Biochemist: How does a small helical binder cover an oily patch that has charged residues right beside it? The target is an adipocyte-like fatty acid-binding protein from Haliotis.

Target sequence: MAESQSNADIIKEIRTKFVGKWKMVESNNFEAFLKEMDAPFLARKMVSTMKPDCEISIIDDQVRIYMSAMVKSQEFLFRFGETFDQDMPHGKAKLHPTFVDGKIVFDVDPVDSKHKKHKMIREIKDGKLILTLEAGNTVATRIFERA

Starting minibinder: MSPELRARLESLEAEAIEVARRGGPSQREELFYIFRELDRLFDENADDPAVLEFARQFLADNPDRFHRPIALSLKYKLKSAKP

Folding the sequences together gives this model.
């Protein structure tokens, strides 16, 4: 009923609003986020200059988010509500994907408890894809336009 | 930056270039130690514009040789794994 969207409603919203190719046009506070995540100095400087493309698609009943840049790529393939294992740049993690208020939300829980949790939030706002990264008190945004 | 720090940074850069050029089975481990020391010096002196410029130039001068090794060998946990 009205308490939450059905999976079919969610997939329809993803197909309508998120699916497609996206090109990064702006990045804010990303180096500070990497520092909060304990990334080494050289890694922070190298990664902060990258402008990855993002492709969002649906494969069968799963959502695919593919981030690609010069020497690195990252693929997320998932069903909402189902925790999945992922190799993240800073190590293995468990990701829990939810769809809340029109936003794709990843809660990221590193397998090694010495590493910090973070949250990745994707939303469509004014026709742009906004990726918000939250760790501790640090918030970064990366903004994409349809390619 | 001080002449001593500049000499140290230049020496580490030259060593990294030589290790990368030479290759071999220990290349990854040798680069790990060099990059760990460079990273420490950059972090300790990150408020010095000349050090930031050195780091920027280091990455610009060595893009294909070091970017992939940096991504593969300078993970958070590798930074602390060996002295």
């Amino acid at each position: 009923m009205a308490e939450s969207q059905s999976n079919a409603d969610i997939i329809k919203e993803i197909r309508t609003k998120f699916v497609g190719k996206w090109k990064m046009v702006e990045s804010n506070n990303f180096e500070a986020f990497l520092k909060e995540m304990d990334a080494p100095f050289l890694a922070r400087k190298m990664v902060s200059t990258m402008k990855p493309d993002c492709e969002i698609s649906i494969i069968d009943d799963q959502v695919r988010i593919y981030m690609s840049a010069m020497v690195k790529s990252q693929e997320f393939l998932f069903r909402f509500g189902e925790t999945f294992d992922q190799d993240m740049p800073h190590g293995k993690a468990k990701l829990h994907p939810t769809f809340v208020d029109g936003k794709i939300v990843f809660d990221v829980d590193p397998v090694d408890s010495k590493h910090k949790k973070h949250k990745m939030i994707r939303e469509i706002k004014d026709g742009k894809l906004i990726l918000t990264l939250e760790a501790g008190n640090t918030v970064a945004t990366r903004i994409f336009e349809r390619a | 930056m001080s002449p001593e720090l500049r000499a140290r940074l230049e020496s580490l850069e030259a060593e990294a270039i030589e290790v990368a050029r030479r290759g071999g089975p220990s290349q990854r481990e040798e680069l790990f130690y060099i990059f760990r020391e460079l990273d420490r010096l950059f972090d300790e002196n990150a408020d010095d514009p000349a050090v930031l410029e050195f780091a920027r130039q280091f990455l610009a001068d060595n893009p294909d040789r070091f970017h992939r090794p940096i991504a593969l060998s300078l993970k958070y946990k590798l930074k602390s794994a060996k002295p």

Structural biologist: It has to shield nonpolar side chains from water without burying unpaired charges. All the structures and binding effects here are computed predictions rather than measurements.

Initially, binder F42, L52, A55, F58, L59, H67 and I70 cover the target's helical F41, L42 and M46. Binder D39 hydrogen-bonds to the backbone of target F41 and L42, while binder D43 forms a salt bridge with target R44.

Biochemist: What happens with L52F and L74Q in the binder?

Structural biologist: This variant is a far poorer predicted binder. Originally, L52 in helix 3 meets target F41, and L74 in helix 4 grazes target P40. The variant cannot be placed reliably, so crowding at 52 and misplaced polarity at 74 are only possibilities.

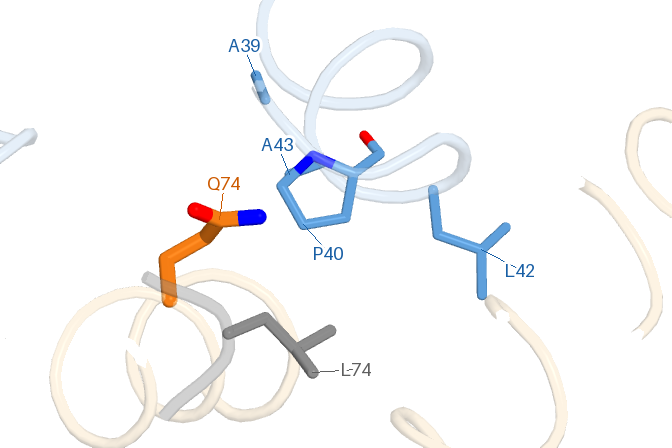
L74Q near target A39, P40, L42 and A43, with the old side chain gray, the new one orange and target residues blue. Only one of the repeated predictions is pictured each time, with dashes for its possible hydrogen bonds; some don't hold up in repeat predictions, and the text doesn't count them.

Biochemist: And Y76M, in helix 4?

Structural biologist: It gives a much poorer predicted binder, with no dependable placement. Y76 has no consistent target partner in the starting design, so the contacts don't explain the loss.

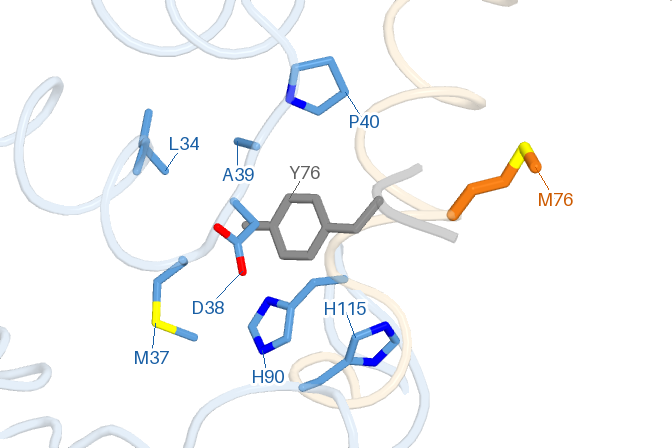
Y76M overlaid on the earlier pose, with target M37, D38, P40 and H90.

Biochemist: What about D43E with H67R?

Structural biologist: That is a better predicted binder and becomes the parent sequence. E43 in helix 2 keeps the salt bridge to target R44, while R67 in helix 3 retains target M46 and adds V71. The binder shifts, bringing its L78 against target H115 and losing the hydrogen bond from D39 to target L42. Longer reach may help, but neither substitution is tested alone.

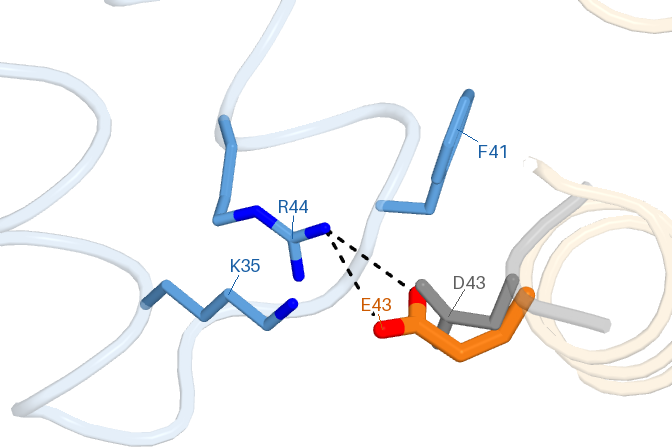
D43E beside target K35, F41 and R44.

Biochemist: How does the loop substitution S80E fare?

Structural biologist: Predicted binding is about the same. Neither side chain steadily engages the target, and the contact between binder L78 and target H115 disappears at little apparent cost. The parent sequence stays.

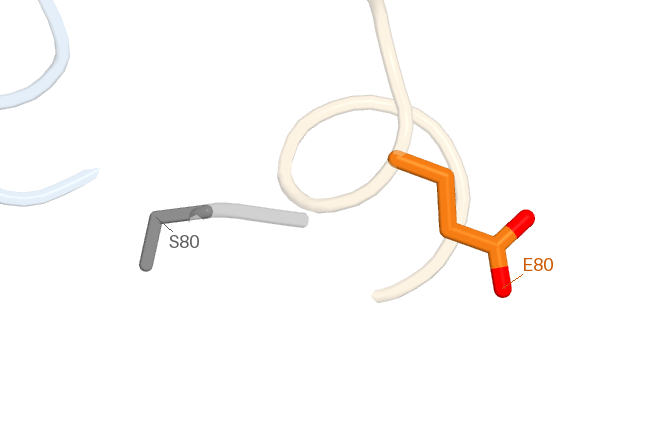
S80E with the old binder overlaid on the new pose and no target residue close enough to draw.

Biochemist: Suppose E43I comes with L78Q?

Structural biologist: The result is a far poorer predicted binder whose position is uncertain. Isoleucine cannot form E43's salt bridge to target R44. Loop residue L78 lies against target H90 and H115 in the parent sequence, and glutamine may suit that spot less well.

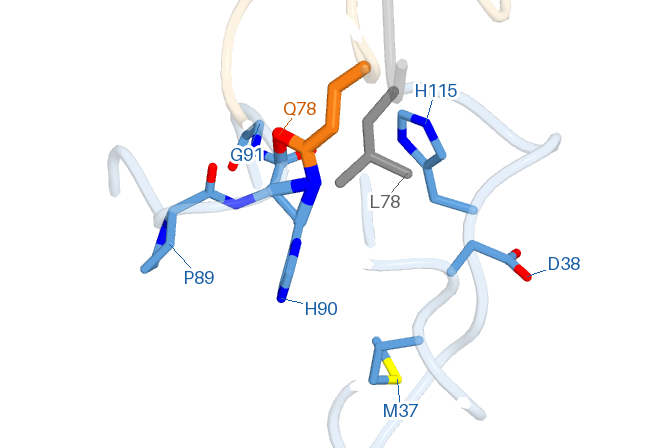
L78Q with target P89, H90, G91 and H115.

Biochemist: What does F42R do by itself?

Structural biologist: It makes a much poorer predicted binder, without a trustworthy bound arrangement. F42 in helix 2 rests against target F41 and L42. Replacing its ring with a charged group probably spoils that nonpolar fit, since taking a charge out of water is costly.

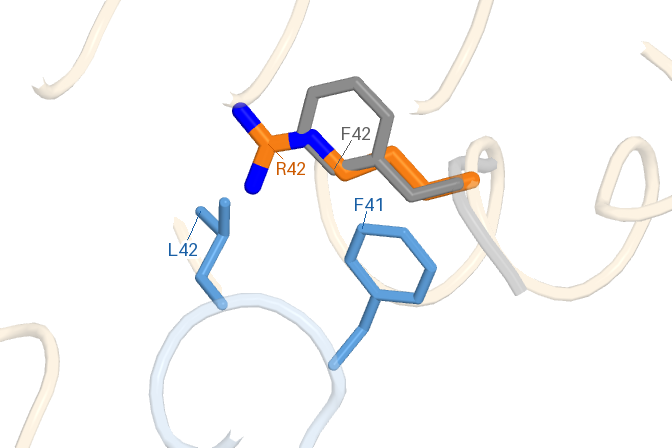
F42R overlaid on the earlier pose, beside target F41 and L42.

Biochemist: And A50E, D64E and K79R together?

Structural biologist: They give a comparable predicted binder and are not kept. Positions 50 and 64 in helix 3 have no lasting target contact before or after. Loop position 79 trades a glancing contact with target H115 for faint ones with D87 and G91. Binder D39 regains its hydrogen bond to target L42, with no net benefit evident.

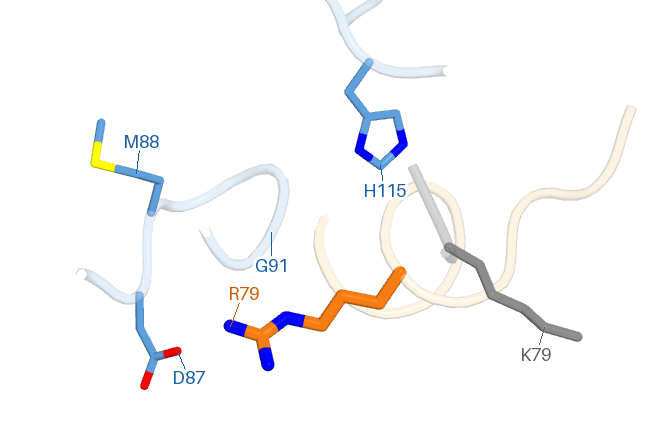
K79R near target D87, M88, G91 and H115.

Biochemist: What follows from E43L, F58Q and L74Q?

Structural biologist: A far poorer predicted binder, which cannot be positioned with confidence. E43L removes the charge paired with target R44. The glutamines put polar groups where F58 meets target L42 and where L74 now meets target A39 and A43. Any of these could be responsible.

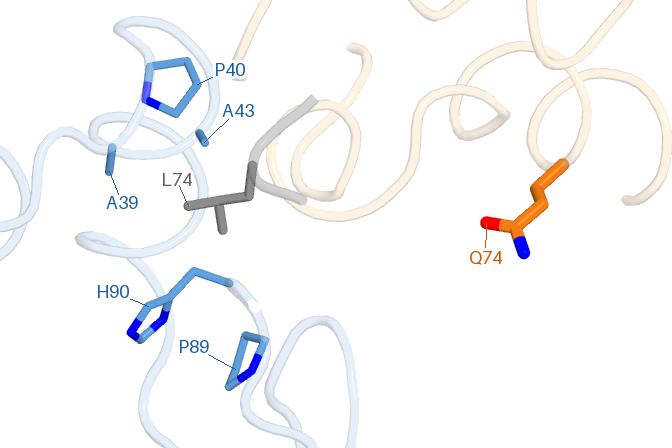
L74Q overlaid on the earlier pose, with target A39, P40, A43, P89 and H90.

Biochemist: How about F42L, A46E and L59K?

Structural biologist: This too is a much poorer predicted binder, with its placement unresolved. F42L removes the ring against target F41 and L42, and A46E adds charge to a loop skimming target F41. In helix 3, L59 contacts target L42 and K45, so lysine there might both weaken nonpolar contact and repel K45.

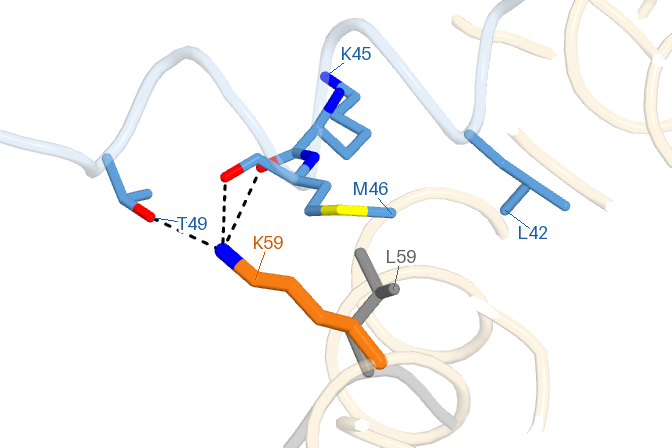
L59K beside target L42, K45, M46 and T49.

Biochemist: What of F35E, L38M and A55L?

Structural biologist: Together they make a far poorer predicted binder, again without a reliable pose. In the parent sequence, F35 in helix 2 leans on target L42, which binder L38 and A55 only brush. A carboxylate beside that leucine, or extra bulk at 55 near target F41, could be the trouble.

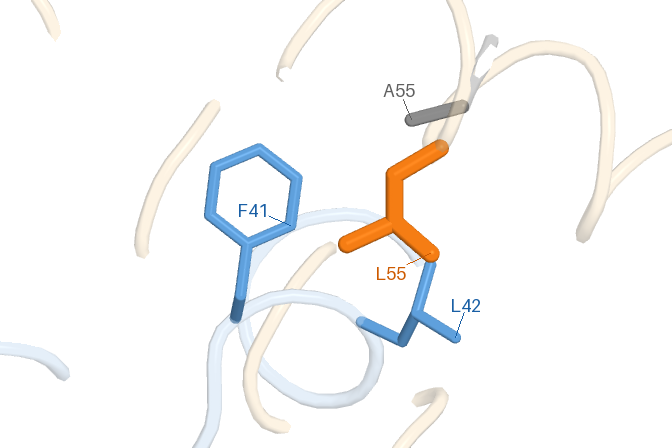
A55L overlaid on the earlier pose, next to target F41 and L42.

Biochemist: And E43W alone?

Structural biologist: It is a much poorer predicted binder, and no convincing complex emerges. Here position 43 is isolated. Tryptophan cannot replace the salt bridge to target R44, although its size may matter as well as the missing charge.

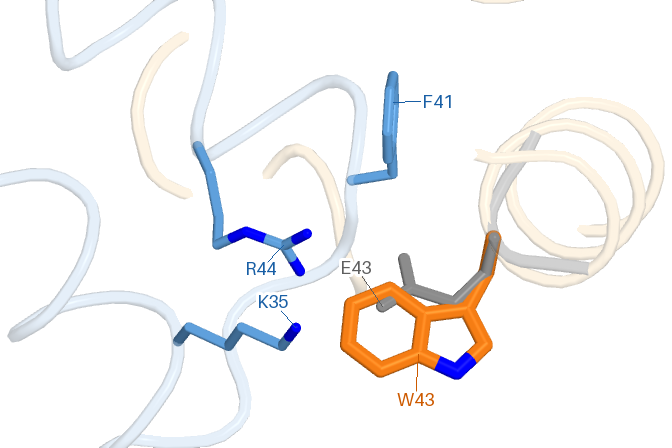
E43W overlaid on the earlier pose, with target K35, F41 and R44.

Biochemist: What happens with E43D, A55S and K75F?

Structural biologist: The variant is a poorer predicted binder and sits differently. K75 in helix 4 only grazes target D87 and P89, whereas F75 settles against target Q74, D87, M88 and P89. However, D43 and S55 hold no steady contact. Aspartate reaches target R44 in the starting design, so the lost bridge may reflect the altered pose.

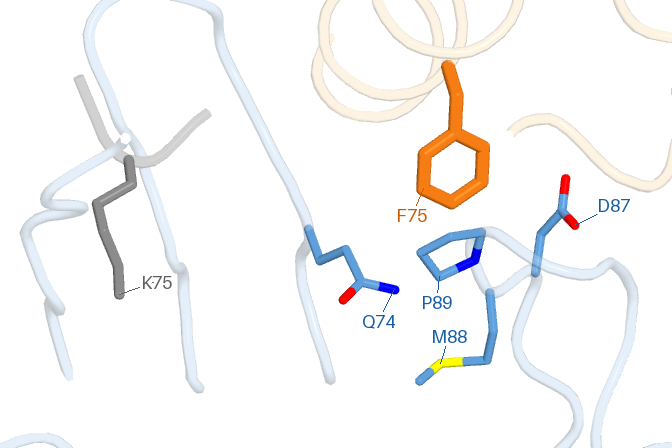
K75F with the old binder overlaid on the new pose, near target Q74, D87, M88 and P89.

Biochemist: How do E43H, F58Y and K82N compare?

Structural biologist: They yield a far poorer predicted binder of uncertain orientation. Histidine, being mostly neutral, is probably a weak substitute for glutamate opposite target R44. F58Y adds a hydroxyl to a ring that contacts target L42, while loop residue K82 has no regular partner to lose.

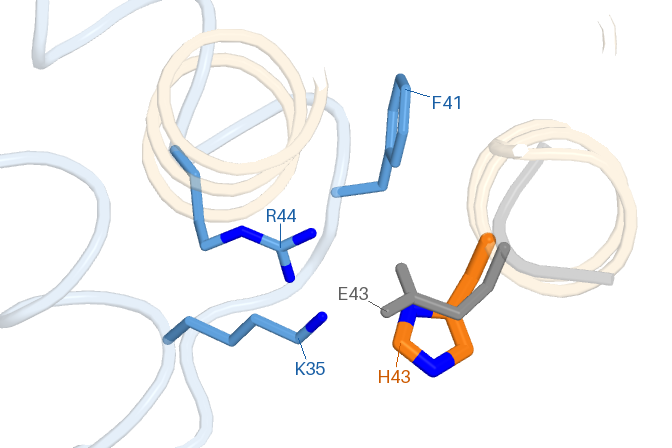
E43H overlaid on the earlier pose, beside target K35, F41 and R44.

Biochemist: What about P63F, in helix 3?

Structural biologist: It produces a better predicted binder and joins D43E and H67R in the parent sequence. Proline makes no sustained target contact, but phenylalanine reaches target M46, whose flexible, sulfur-containing side chain plausibly suits an aromatic ring. Binder L59 also gains target M46, and D39 recovers its hydrogen bond to target L42, although binder F35 loses that leucine.

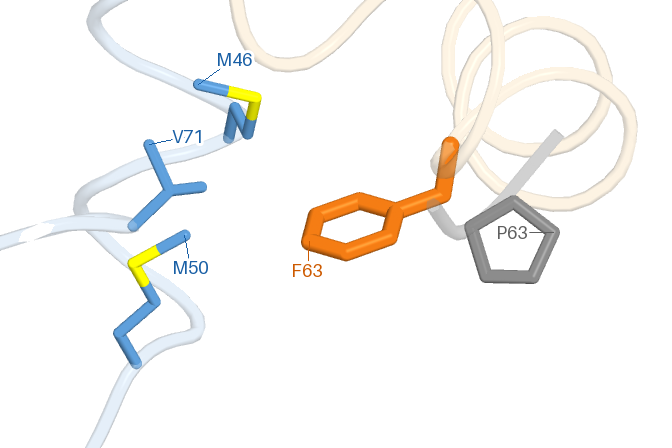
P63F with target M46, M50 and V71.

Biochemist: And I70G, K75F and S80E?

Structural biologist: This is a better predicted binder, and all three are carried forward. Loop residue I70 covers target L42, A43 and M46 beforehand, and glycine gives them up. With a shift in pose, position 75 leaves target H90 and its new ring covers those same residues. Binder L72 gains target M46 and binder Y76 gains target A43, as L59 and L74 lose those respective contacts. E80 remains unengaged.

Removing I70 may make room for F75, which would fit K75F landing elsewhere in the earlier, poorer variant. Still, no single substitution can take the credit.

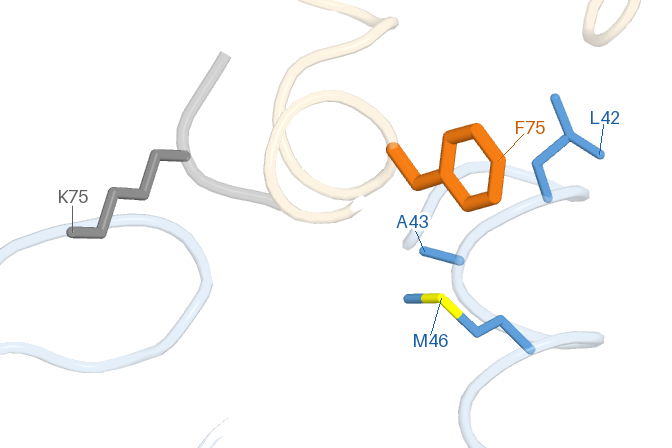
K75F with the old binder overlaid on the new pose, beside target L42, A43 and M46.

Biochemist: What do L59E, F75M and L78Y do?

Structural biologist: They make a far poorer predicted binder. Position 59 exchanges target L42 and K45 for M46. M75 keeps only target L42 of the ring's partners, and Y78 retains target P40 but loses L42. Binder D39 also loses its packing against target F41 and L42 and its hydrogen bond to the latter. Thinner coverage of the nonpolar patch is a likely cause.

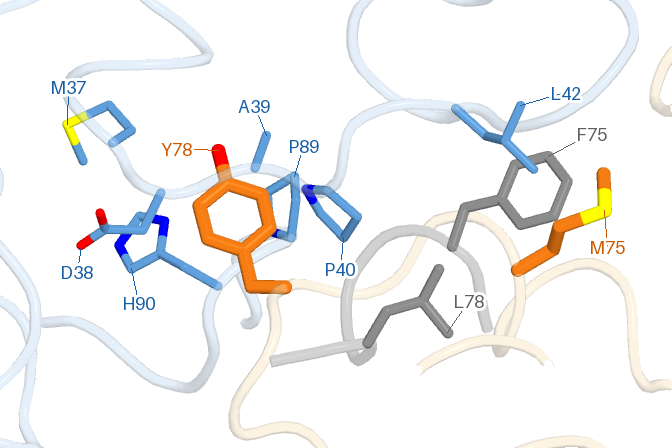
F75M and L78Y with target D38, A39, P40, L42 and P89.

Biochemist: And L38M on its own?

Structural biologist: It is about as good a predicted binder, so the parent sequence stands. The faint contact from this helix 2 position to target L42 disappears, as does binder D39's packing against that residue. This hints that F35E or A55L drives the earlier loss involving L38M, though the background differs.

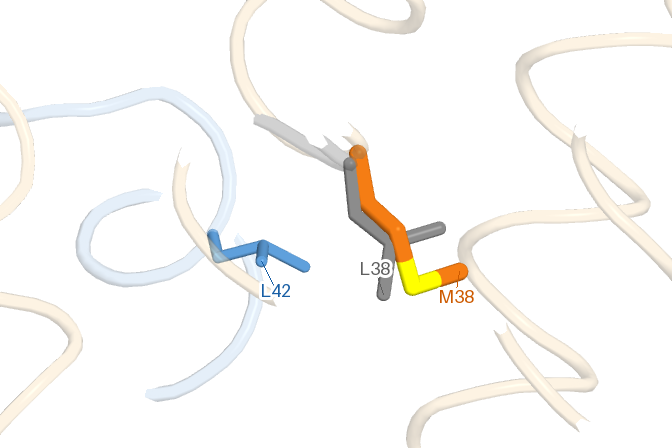
L38M near target L42.

Biochemist: Which design comes out best overall?

Structural biologist: The one carrying D43E, P63F, H67R, I70G, K75F and S80E. It is a far better predicted binder than the start, with a confidently modelled interface.

Final sequence: MSPELRARLESLEAEAIEVARRGGPSQREELFYIFRELDRLFEENADDPAVLEFARQFLADNFDRFRRPGALSLFYKLKEAKP

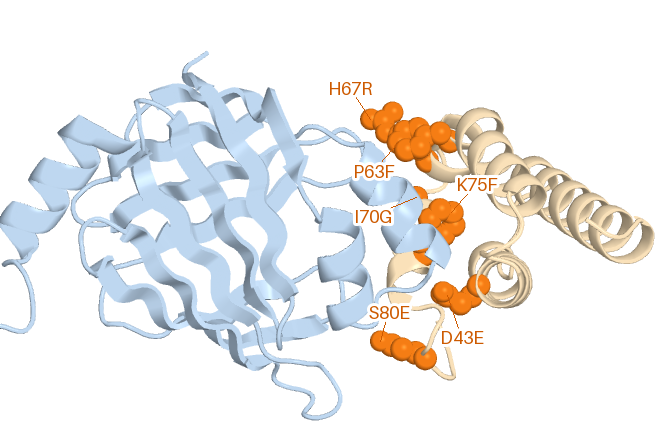
The whole final complex, with the target pale blue, the binder pale orange and side chains that differ from the start as orange spheres.

Biochemist: So what does this target want from a binder?

Structural biologist: The predictions favor broad nonpolar coverage of target F41, L42 and M46. Binder F42, L52 and the small A55 meet target F41, while binder F42, F58, L59, F75 and L78 surround target L42. Aromatic F63 and F75, together with L72, cover target M46, and binder Y76 extends the interface to target A43, V47 and P89.

At the edges, they favor an acidic side chain at binder position 43 for target R44. The modelled interface also has binder D39 hydrogen-bonding to the backbone of target F41 and L42, and binder K79 to that of target D38.

They argue against arginine at binder position 42, tryptophan at 43 and, at least in the starting design, methionine at 76. Less certainly, because those substitutions come in combinations, they disfavor other nonacidic residues at 43, extra bulk at 52 or 55, and polar or charged replacements at 35, 58, 59 or 74.